The target is a Rieske domain-containing protein from Archaea, and the sequence used here may be a single domain of it: MAWKKVADKGAVAAGKGKAFKVDGKQIAIFNQDGYHAMDDLCVHQDGSIAPGKLEGDIVECPLHFWHYNIKTGELTDYLKEVKLETYPVEARDDGIYIDI

Its binding site spans strands and loops, where aromatic and aliphatic side chains lie among a few charged ones. The starting design is a 72-residue minibinder with three helices: SPNFSPRIRRLIRQLKRAMREFYRLQERNRRENGEYMDDTPAQRRVRRRVYRLKRRLEREVPPRDLFFALAQ

The predicted pose of the binder on its target:
Amino acid sequence: MAWKKVADKGAVAAGKGKAFKVDGKQIAIFNQDGYHAMDDLCVHQDGSIAPGKLEGDIVECPLHFWHYNIKTGELTDYLKEVKLETYPVEARDDGIYIDI
Amino acid sequence: SPNFSPRIRRLIRQLKRAMREFYRLQERNRRENGEYMDDTPAQRRVRRRVYRLKRRLEREVPPRDLFFALAQ
């Protein structure tokens, strides 16, 4: 695992999420009371979570309306043991970094 | 796999169709208005339908069964 720059400062608007590719993985970064990073593909791996509606810590995947906690990666509907991987995030002077 | 009644199967199909319609509307909005757009009135209407169908199914179908039915 290593810190990698994934975006310039300001690339993720407040209250929104955006997907980035990092080492062949698709990663969602959310700007909601700080930065949070998790795997971007919903459990079916057929849709991006990043553009989903974000209210508090909960993002709604727009394809199947699954809900995930952006801090923990936990699916909050139906089967709560399902979880997406999350990654530490740092805002640095030259951009946004994740530890992946 | 659970043996759903014909009525439950129909509700699941209706829910899946509404979800696909929402996705198409979101793609259209993204193309026309940009990546960080708010829902359109059409998206809001379909979202309400999605949630009405979800609530009906959640009253009658165990959560685990509904998860797997919607994951297909």

The binder's first helix lies against target residues Pro62 to Phe65, and the loop after it reaches target Ala11, Lys16 and Lys18. The second helix meets target Glu60, Phe65, His67 and Tyr78, while the third covers a largely hydrophobic patch around target Tyr78 and Leu79. All structures and binding effects described here are computed, not measured. Each round makes one swap in the reference, the best binder so far, which at first is the starting design.

Round 1 tests Tyr36→Glu in the binder's loop, where the tyrosine hydrogen-bonds to the backbone of target Ala11 and rests on target Lys16 and Lys18. Computed binding holds steady, and the reference stays. The glutamate touches target Ala13 and makes a backbone hydrogen bond with target Lys16, which may offset the loss of the ring.

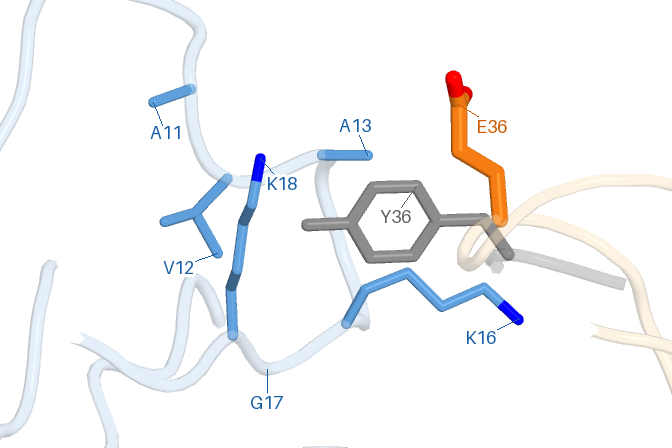
Tyr36→Glu near target Ala11, Ala13, Lys16 and Lys18, with the old side chain gray, the new one orange and target residues blue. Here and below, any dashes link polar atoms that lie close in one sampled model; the text follows the consensus of the predictions, so the two can differ.

In round 2, Leu70→Val shortens a third-helix residue that leans on target Tyr78. There is no real change in computed binding, so leucine remains. Valine meets target His64 instead, apparently trading one contact for another of similar worth.

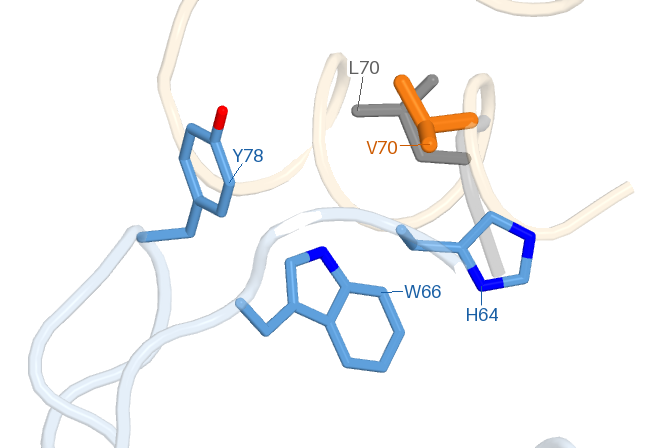
Leu70→Val with target His64, Trp66 and Tyr78.

Round 3 makes Arg64→His in the same helix, where the arginine lies against target Leu79. Computed binding stays level, and the swap is dropped. Histidine also reaches that leucine, suggesting that the contact does not depend on arginine's charge.

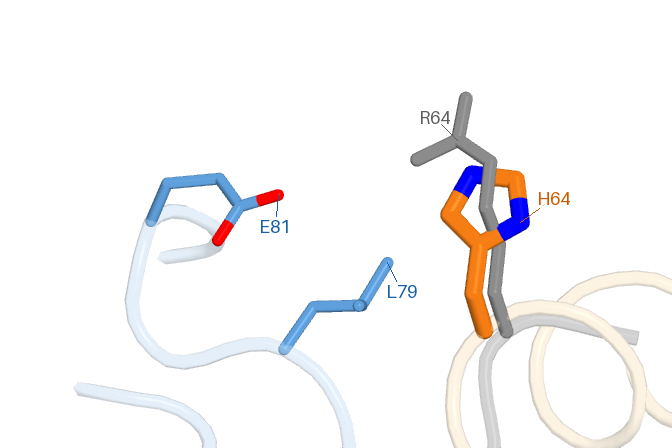
Binder Arg64→His beside target Leu79 and Glu81.

Round 4 tries Phe4→Leu in the binder's opening loop, where the phenylalanine has no lasting contact with the target. The reference stands, as computed binding hardly moves. Leucine is equally uninvolved, and a new backbone hydrogen bond between binder Leu70 and target His44 brings no evident benefit.

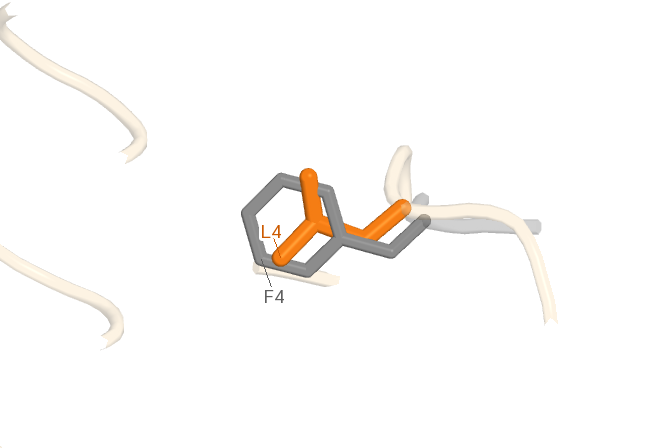
Phe4→Leu, with no target residue near enough to draw.

In round 5, Gln26→Asn trims a first-helix side chain that sits on target Pro62. Computed binding is about the same, and glutamine stays. The shorter amide only grazes the proline, so the original contact probably contributes little.

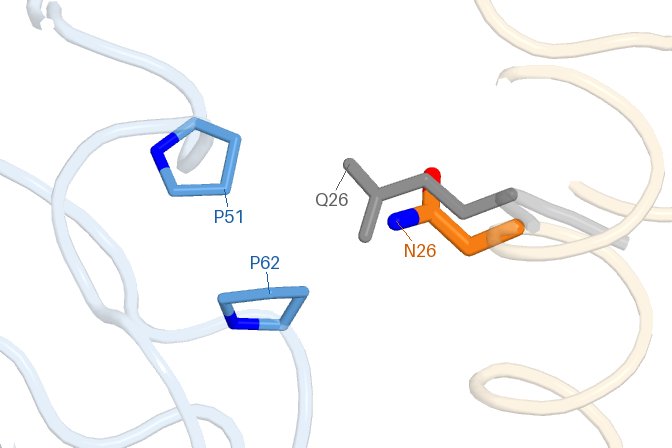
Gln26→Asn next to target Pro51 and Pro62.

Round 6 brings Met37→Ala to the loop between the first two helices, where the methionine makes no consistent target contact. Computed binding goes up, and this design becomes the reference. Alanine does not engage the target either. Nearby, binder Glu35 replaces binder Tyr36 against target Lys18, while binder Arg47 leaves target Phe65. The smaller side chain may let the loop settle differently, but the contacts do not clearly explain the gain.

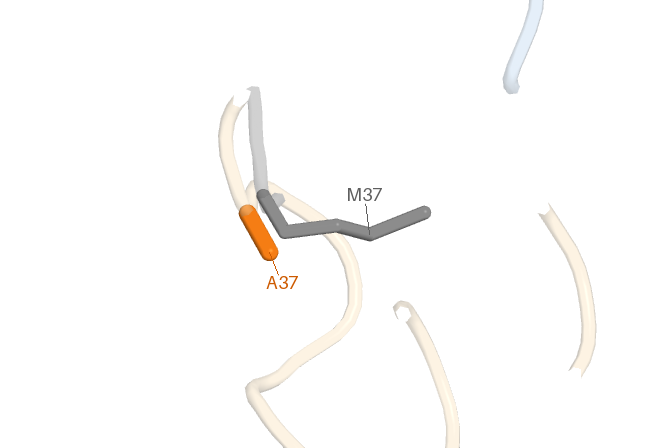
Met37→Ala, with no target residue within drawing range.

Round 7 tests Phe22→Leu in the first helix, where the ring now rests on target Phe65 alone. With computed binding essentially unchanged, phenylalanine is retained. Leucine keeps the contact, and binder Gln26 and Arg30 gain hydrogen bonds to the target backbone, although binder Glu35 loses its salt bridge to target Lys18. A sizeable aliphatic group seems able to stand in for the ring.

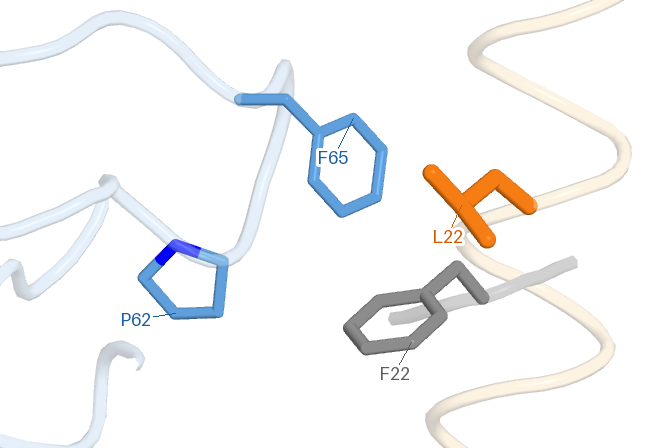
Phe22→Leu facing target Pro62 and Phe65.

In round 8, Gln72→Ile alters the binder's C-terminal residue, which just brushes target Gln45. Computed binding is unmoved, and the swap is set aside. Isoleucine finds no stable partner, as might be expected at a chain end on the edge of the interface.

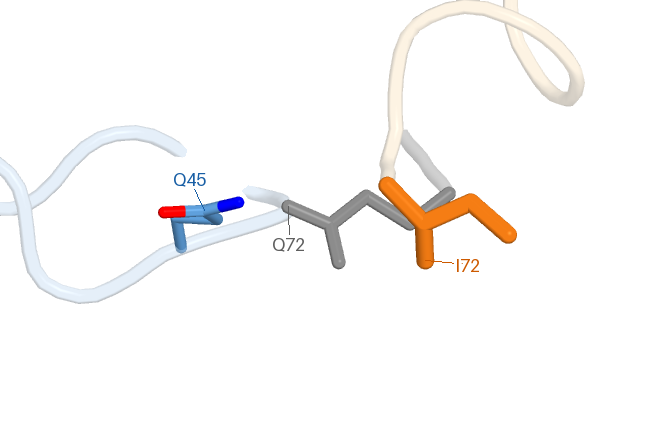
Gln72→Ile near target Gln45.

Round 9 returns to the binder arginine that touches target Leu79, with Arg64→Lys. Computed binding neither rises nor falls appreciably, so arginine stays. Lysine preserves the contact, as histidine did, and the target leucine probably needs only some side-chain surface to lie against.

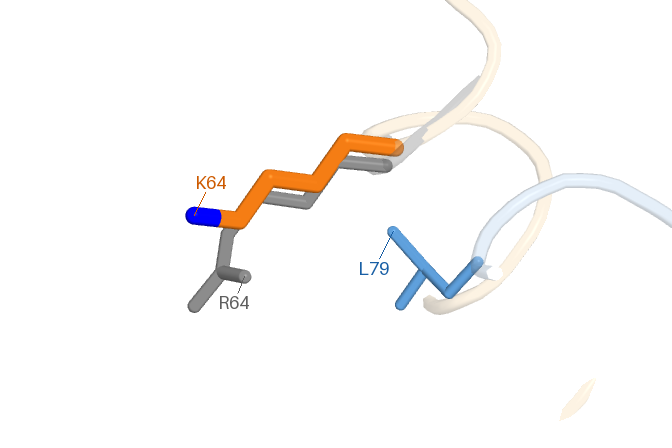
Arg64→Lys beside target Leu79.

Round 10 makes Asp39→Glu, lengthening a binder loop residue that has no regular partner on the target. Up goes computed binding, and the swap joins Ala37 in the reference. Glutamate just reaches target Lys53. Binder Arg47 regains target Phe65, while binder Tyr51 stops packing against target His67. The extra methylene may bring negative charge nearer the lysine and ease its repulsion of binder Arg47, though the direct contact is faint.

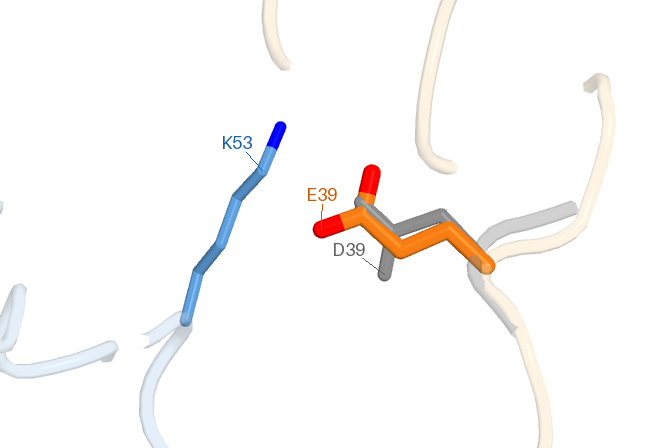
Asp39→Glu with target Lys53.

In round 11, Met19→Tyr replaces a first-helix side chain nestled against target His64 and Phe65. Computed binding goes down sharply, and methionine is kept. Tyrosine touches both residues and adds a hydrogen bond to the backbone of target His64. However, binder Tyr23 loses target Pro62, and binder Lys54 shifts its hydrogen bond from the backbone of target Phe65 to target Tyr78. The rigid ring probably disturbs a close fit that flexible methionine allows.

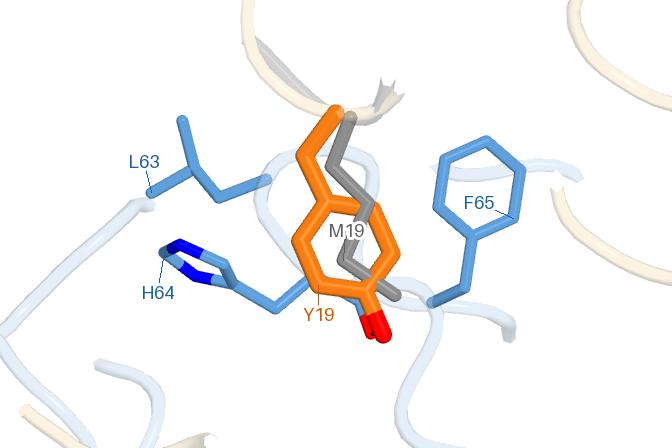
Met19→Tyr among target Leu63, His64 and Phe65.

Round 12 tries Glu39→Met on the binder glutamate at the fringe of target Lys53. This time computed binding goes down, leaving the reference as it is. Methionine makes fuller contact with the lysine, which is no longer close to binder Arg47. Since even those changes do not make up for the swap, glutamate's negative charge likely matters more here than packing.

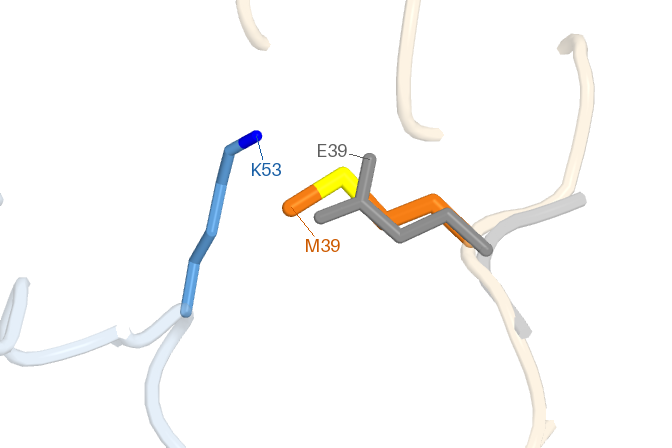
Glu39→Met with target Lys53.

Round 13 tests Gln26→Phe, at the first-helix glutamine lying on target Pro62. Computed binding goes up, and Phe26 is carried forward with Ala37 and Glu39. The ring spans target Pro51 and Pro62. Elsewhere, binder Phe67 picks up target Val43, and binder Tyr51 loses its packing against target Glu60. Aromatic faces pair well with proline rings, which may explain why phenylalanine outdoes both amides.

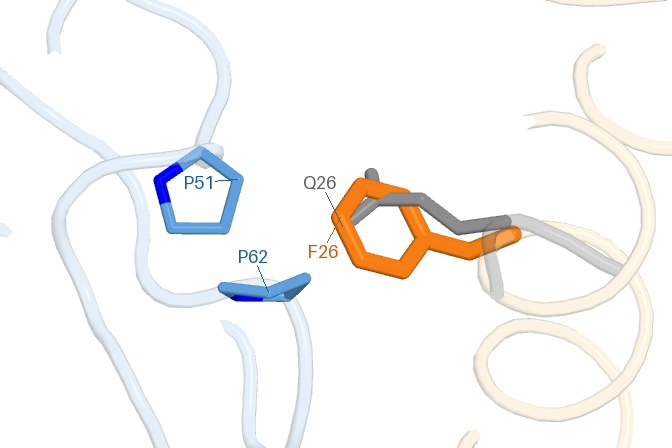
Gln26→Phe next to target Pro51 and Pro62.

In round 14, Phe22→Tyr adds a hydroxyl to the binder ring that meets target Phe65. The effect on computed binding is negligible, and the swap is not kept. Tyrosine makes the same contact, and its hydroxyl appears to find neither a partner nor an obstacle.

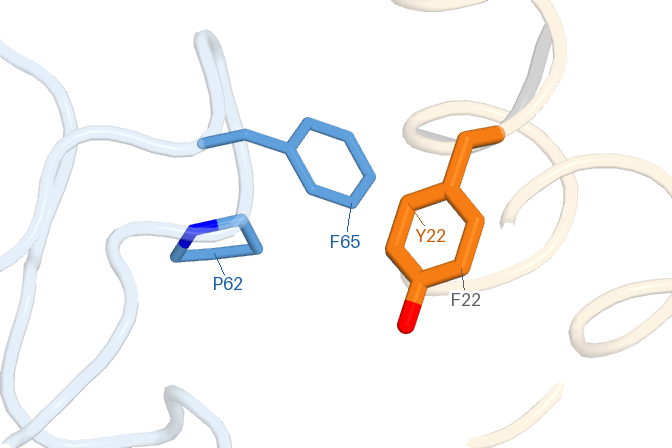
Phe22→Tyr facing target Pro62 and Phe65.

Round 15 applies Phe22→Val to that same neighbor of target Phe65. Computed binding goes down steeply, so the reference is unchanged. Valine still touches the target ring. Binder Glu35 loses its salt bridge to target Lys18, but that also happened with leucine at no net cost. More likely, valine is too short to fill the space, and its β-branched shape suits a helix poorly.

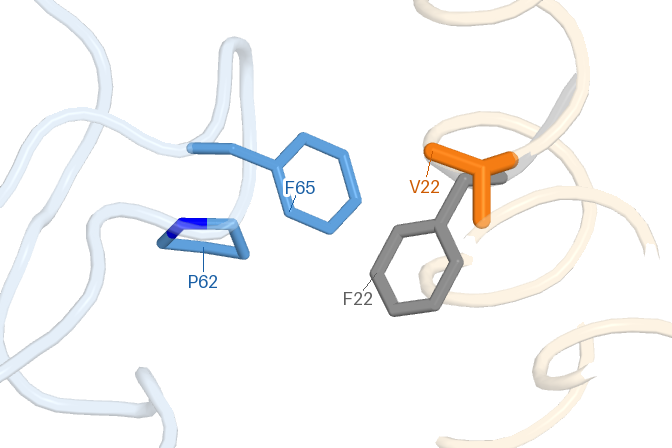
Phe22→Val with target Pro62 and Phe65.

Round 16 makes Val50→Tyr in the second helix, where the valine also abuts target Phe65. The swap sends computed binding down and is discarded. Tyrosine keeps that contact, but binder Lys54 loses its hydrogen bond to the backbone of target Phe65, and binder Glu58 parts from target Tyr78. A new salt bridge from binder Lys54 to target Asp77 and backbone hydrogen bonds to target His44 do not compensate. The added bulk may push the helix out of place.

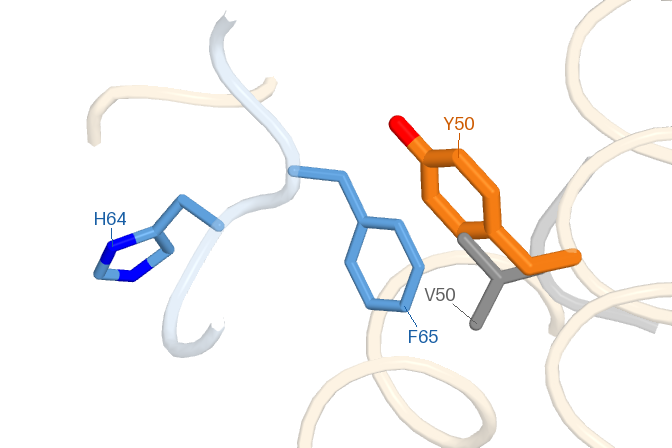
Val50→Tyr beside target His64 and Phe65.

In round 17, Tyr23→Glu changes a first-helix residue that covers target Pro62 and Leu63. Computed binding goes down by a wide margin, and tyrosine stays. Glutamate still touches target Leu63 and hydrogen-bonds to target His64, but it gives up the proline, and binder Met19 loses target Phe65. Putting a charge against this nonpolar surface probably costs much more than the hydrogen bond returns.

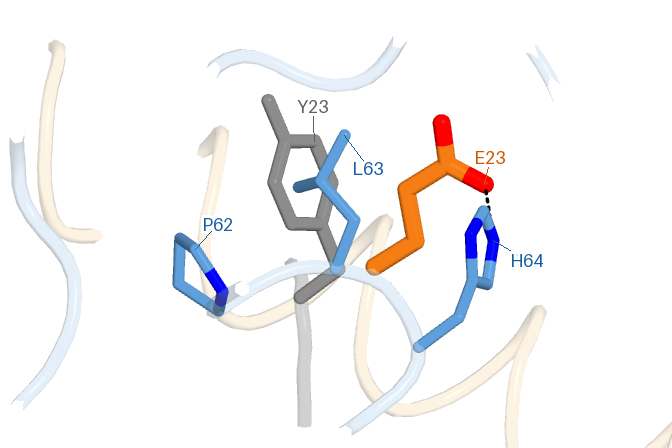
Tyr23→Glu among target Pro62, Leu63 and His64.

Round 18 tests Tyr36→Met in the binder's loop, where the tyrosine now lies against target Ala13 and Lys16 and hydrogen-bonds to the alanine's backbone. Computed binding remains about where it was, and the reference holds. Methionine contacts target Val12, Ala13 and Lys16 and makes a backbone hydrogen bond with that lysine, which also gains a salt bridge to binder Asp38. As with glutamate, the loop seems to find an equivalent arrangement.

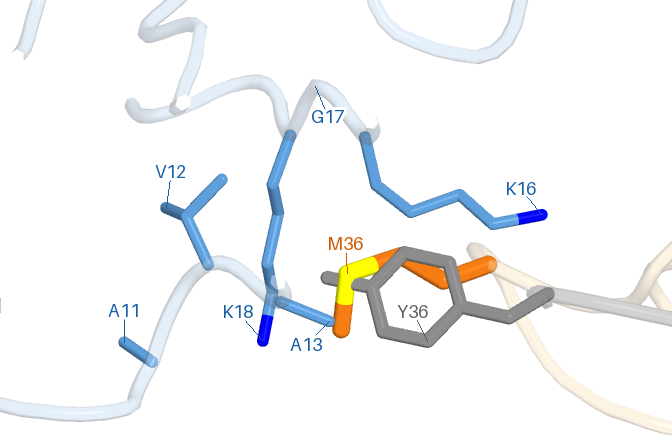
Tyr36→Met near target Val12, Ala13 and Lys16.

In round 19, Phe22→Trp enlarges the binder ring beside target Phe65. Computed binding shows little change, and phenylalanine is kept. Tryptophan reaches target Pro62 as well as Phe65, suggesting that there is room for a larger ring but little to gain from it.

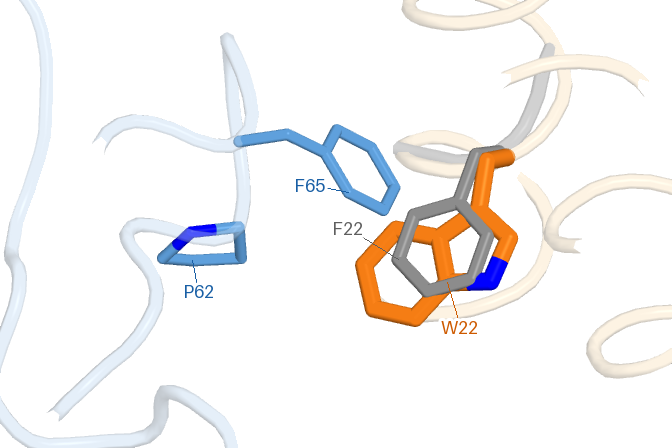
Phe22→Trp facing target Pro62 and Phe65.

The best design overall carries Gln26→Phe/Met37→Ala/Asp39→Glu. Its computed binding is far above that of the starting design, and its interface is predicted with confidence. Its sequence is: SPNFSPRIRRLIRQLKRAMREFYRLFERNRRENGEYADETPAQRRVRRRVYRLKRRLEREVPPRDLFFALAQ

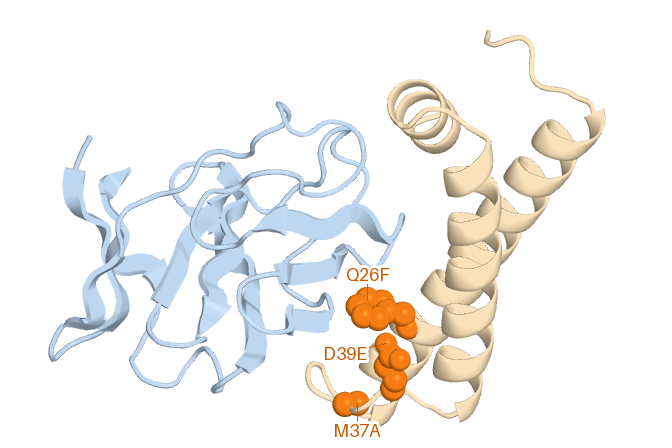
The whole final complex, with the target pale blue, the binder pale orange and the side chains of Gln26→Phe/Met37→Ala/Asp39→Glu as orange spheres.

For this target, the predictions favor a closely fitted hydrophobic face over target Pro51 and Pro62 to Phe65. On the binder, that means flexible methionine at 19, aromatic rings at 23 and 26, and compact valine at 50. Binder position 22 calls for a large hydrophobic side chain, with leucine, phenylalanine, tyrosine and tryptophan serving about equally.

Polar contacts border this core in the model. Binder Arg47 and Tyr51 engage target Glu60, binder Lys54 bonds to the backbone of target Phe65, and binder Glu58 bonds to target Tyr78. Beyond them, binder Phe67 sits among target Val43, Trp66, Leu75, Tyr78 and Leu79. None of these binder residues is swapped, so their importance is inferred from the structure. In the binder's loop, the predictions prefer alanine to methionine at 37, and glutamate at 39 near target Lys53. Binder positions 4, 36, 64, 70 and 72 tolerate the swaps tried.

The choices to avoid, according to the predictions, are a bulky ring such as tyrosine at binder position 19 or 50, a short branched residue at 22, an acid at 23 and loss of the charge at 39. An extra hydrogen bond is not expected to repay a disturbed fit around target Phe65.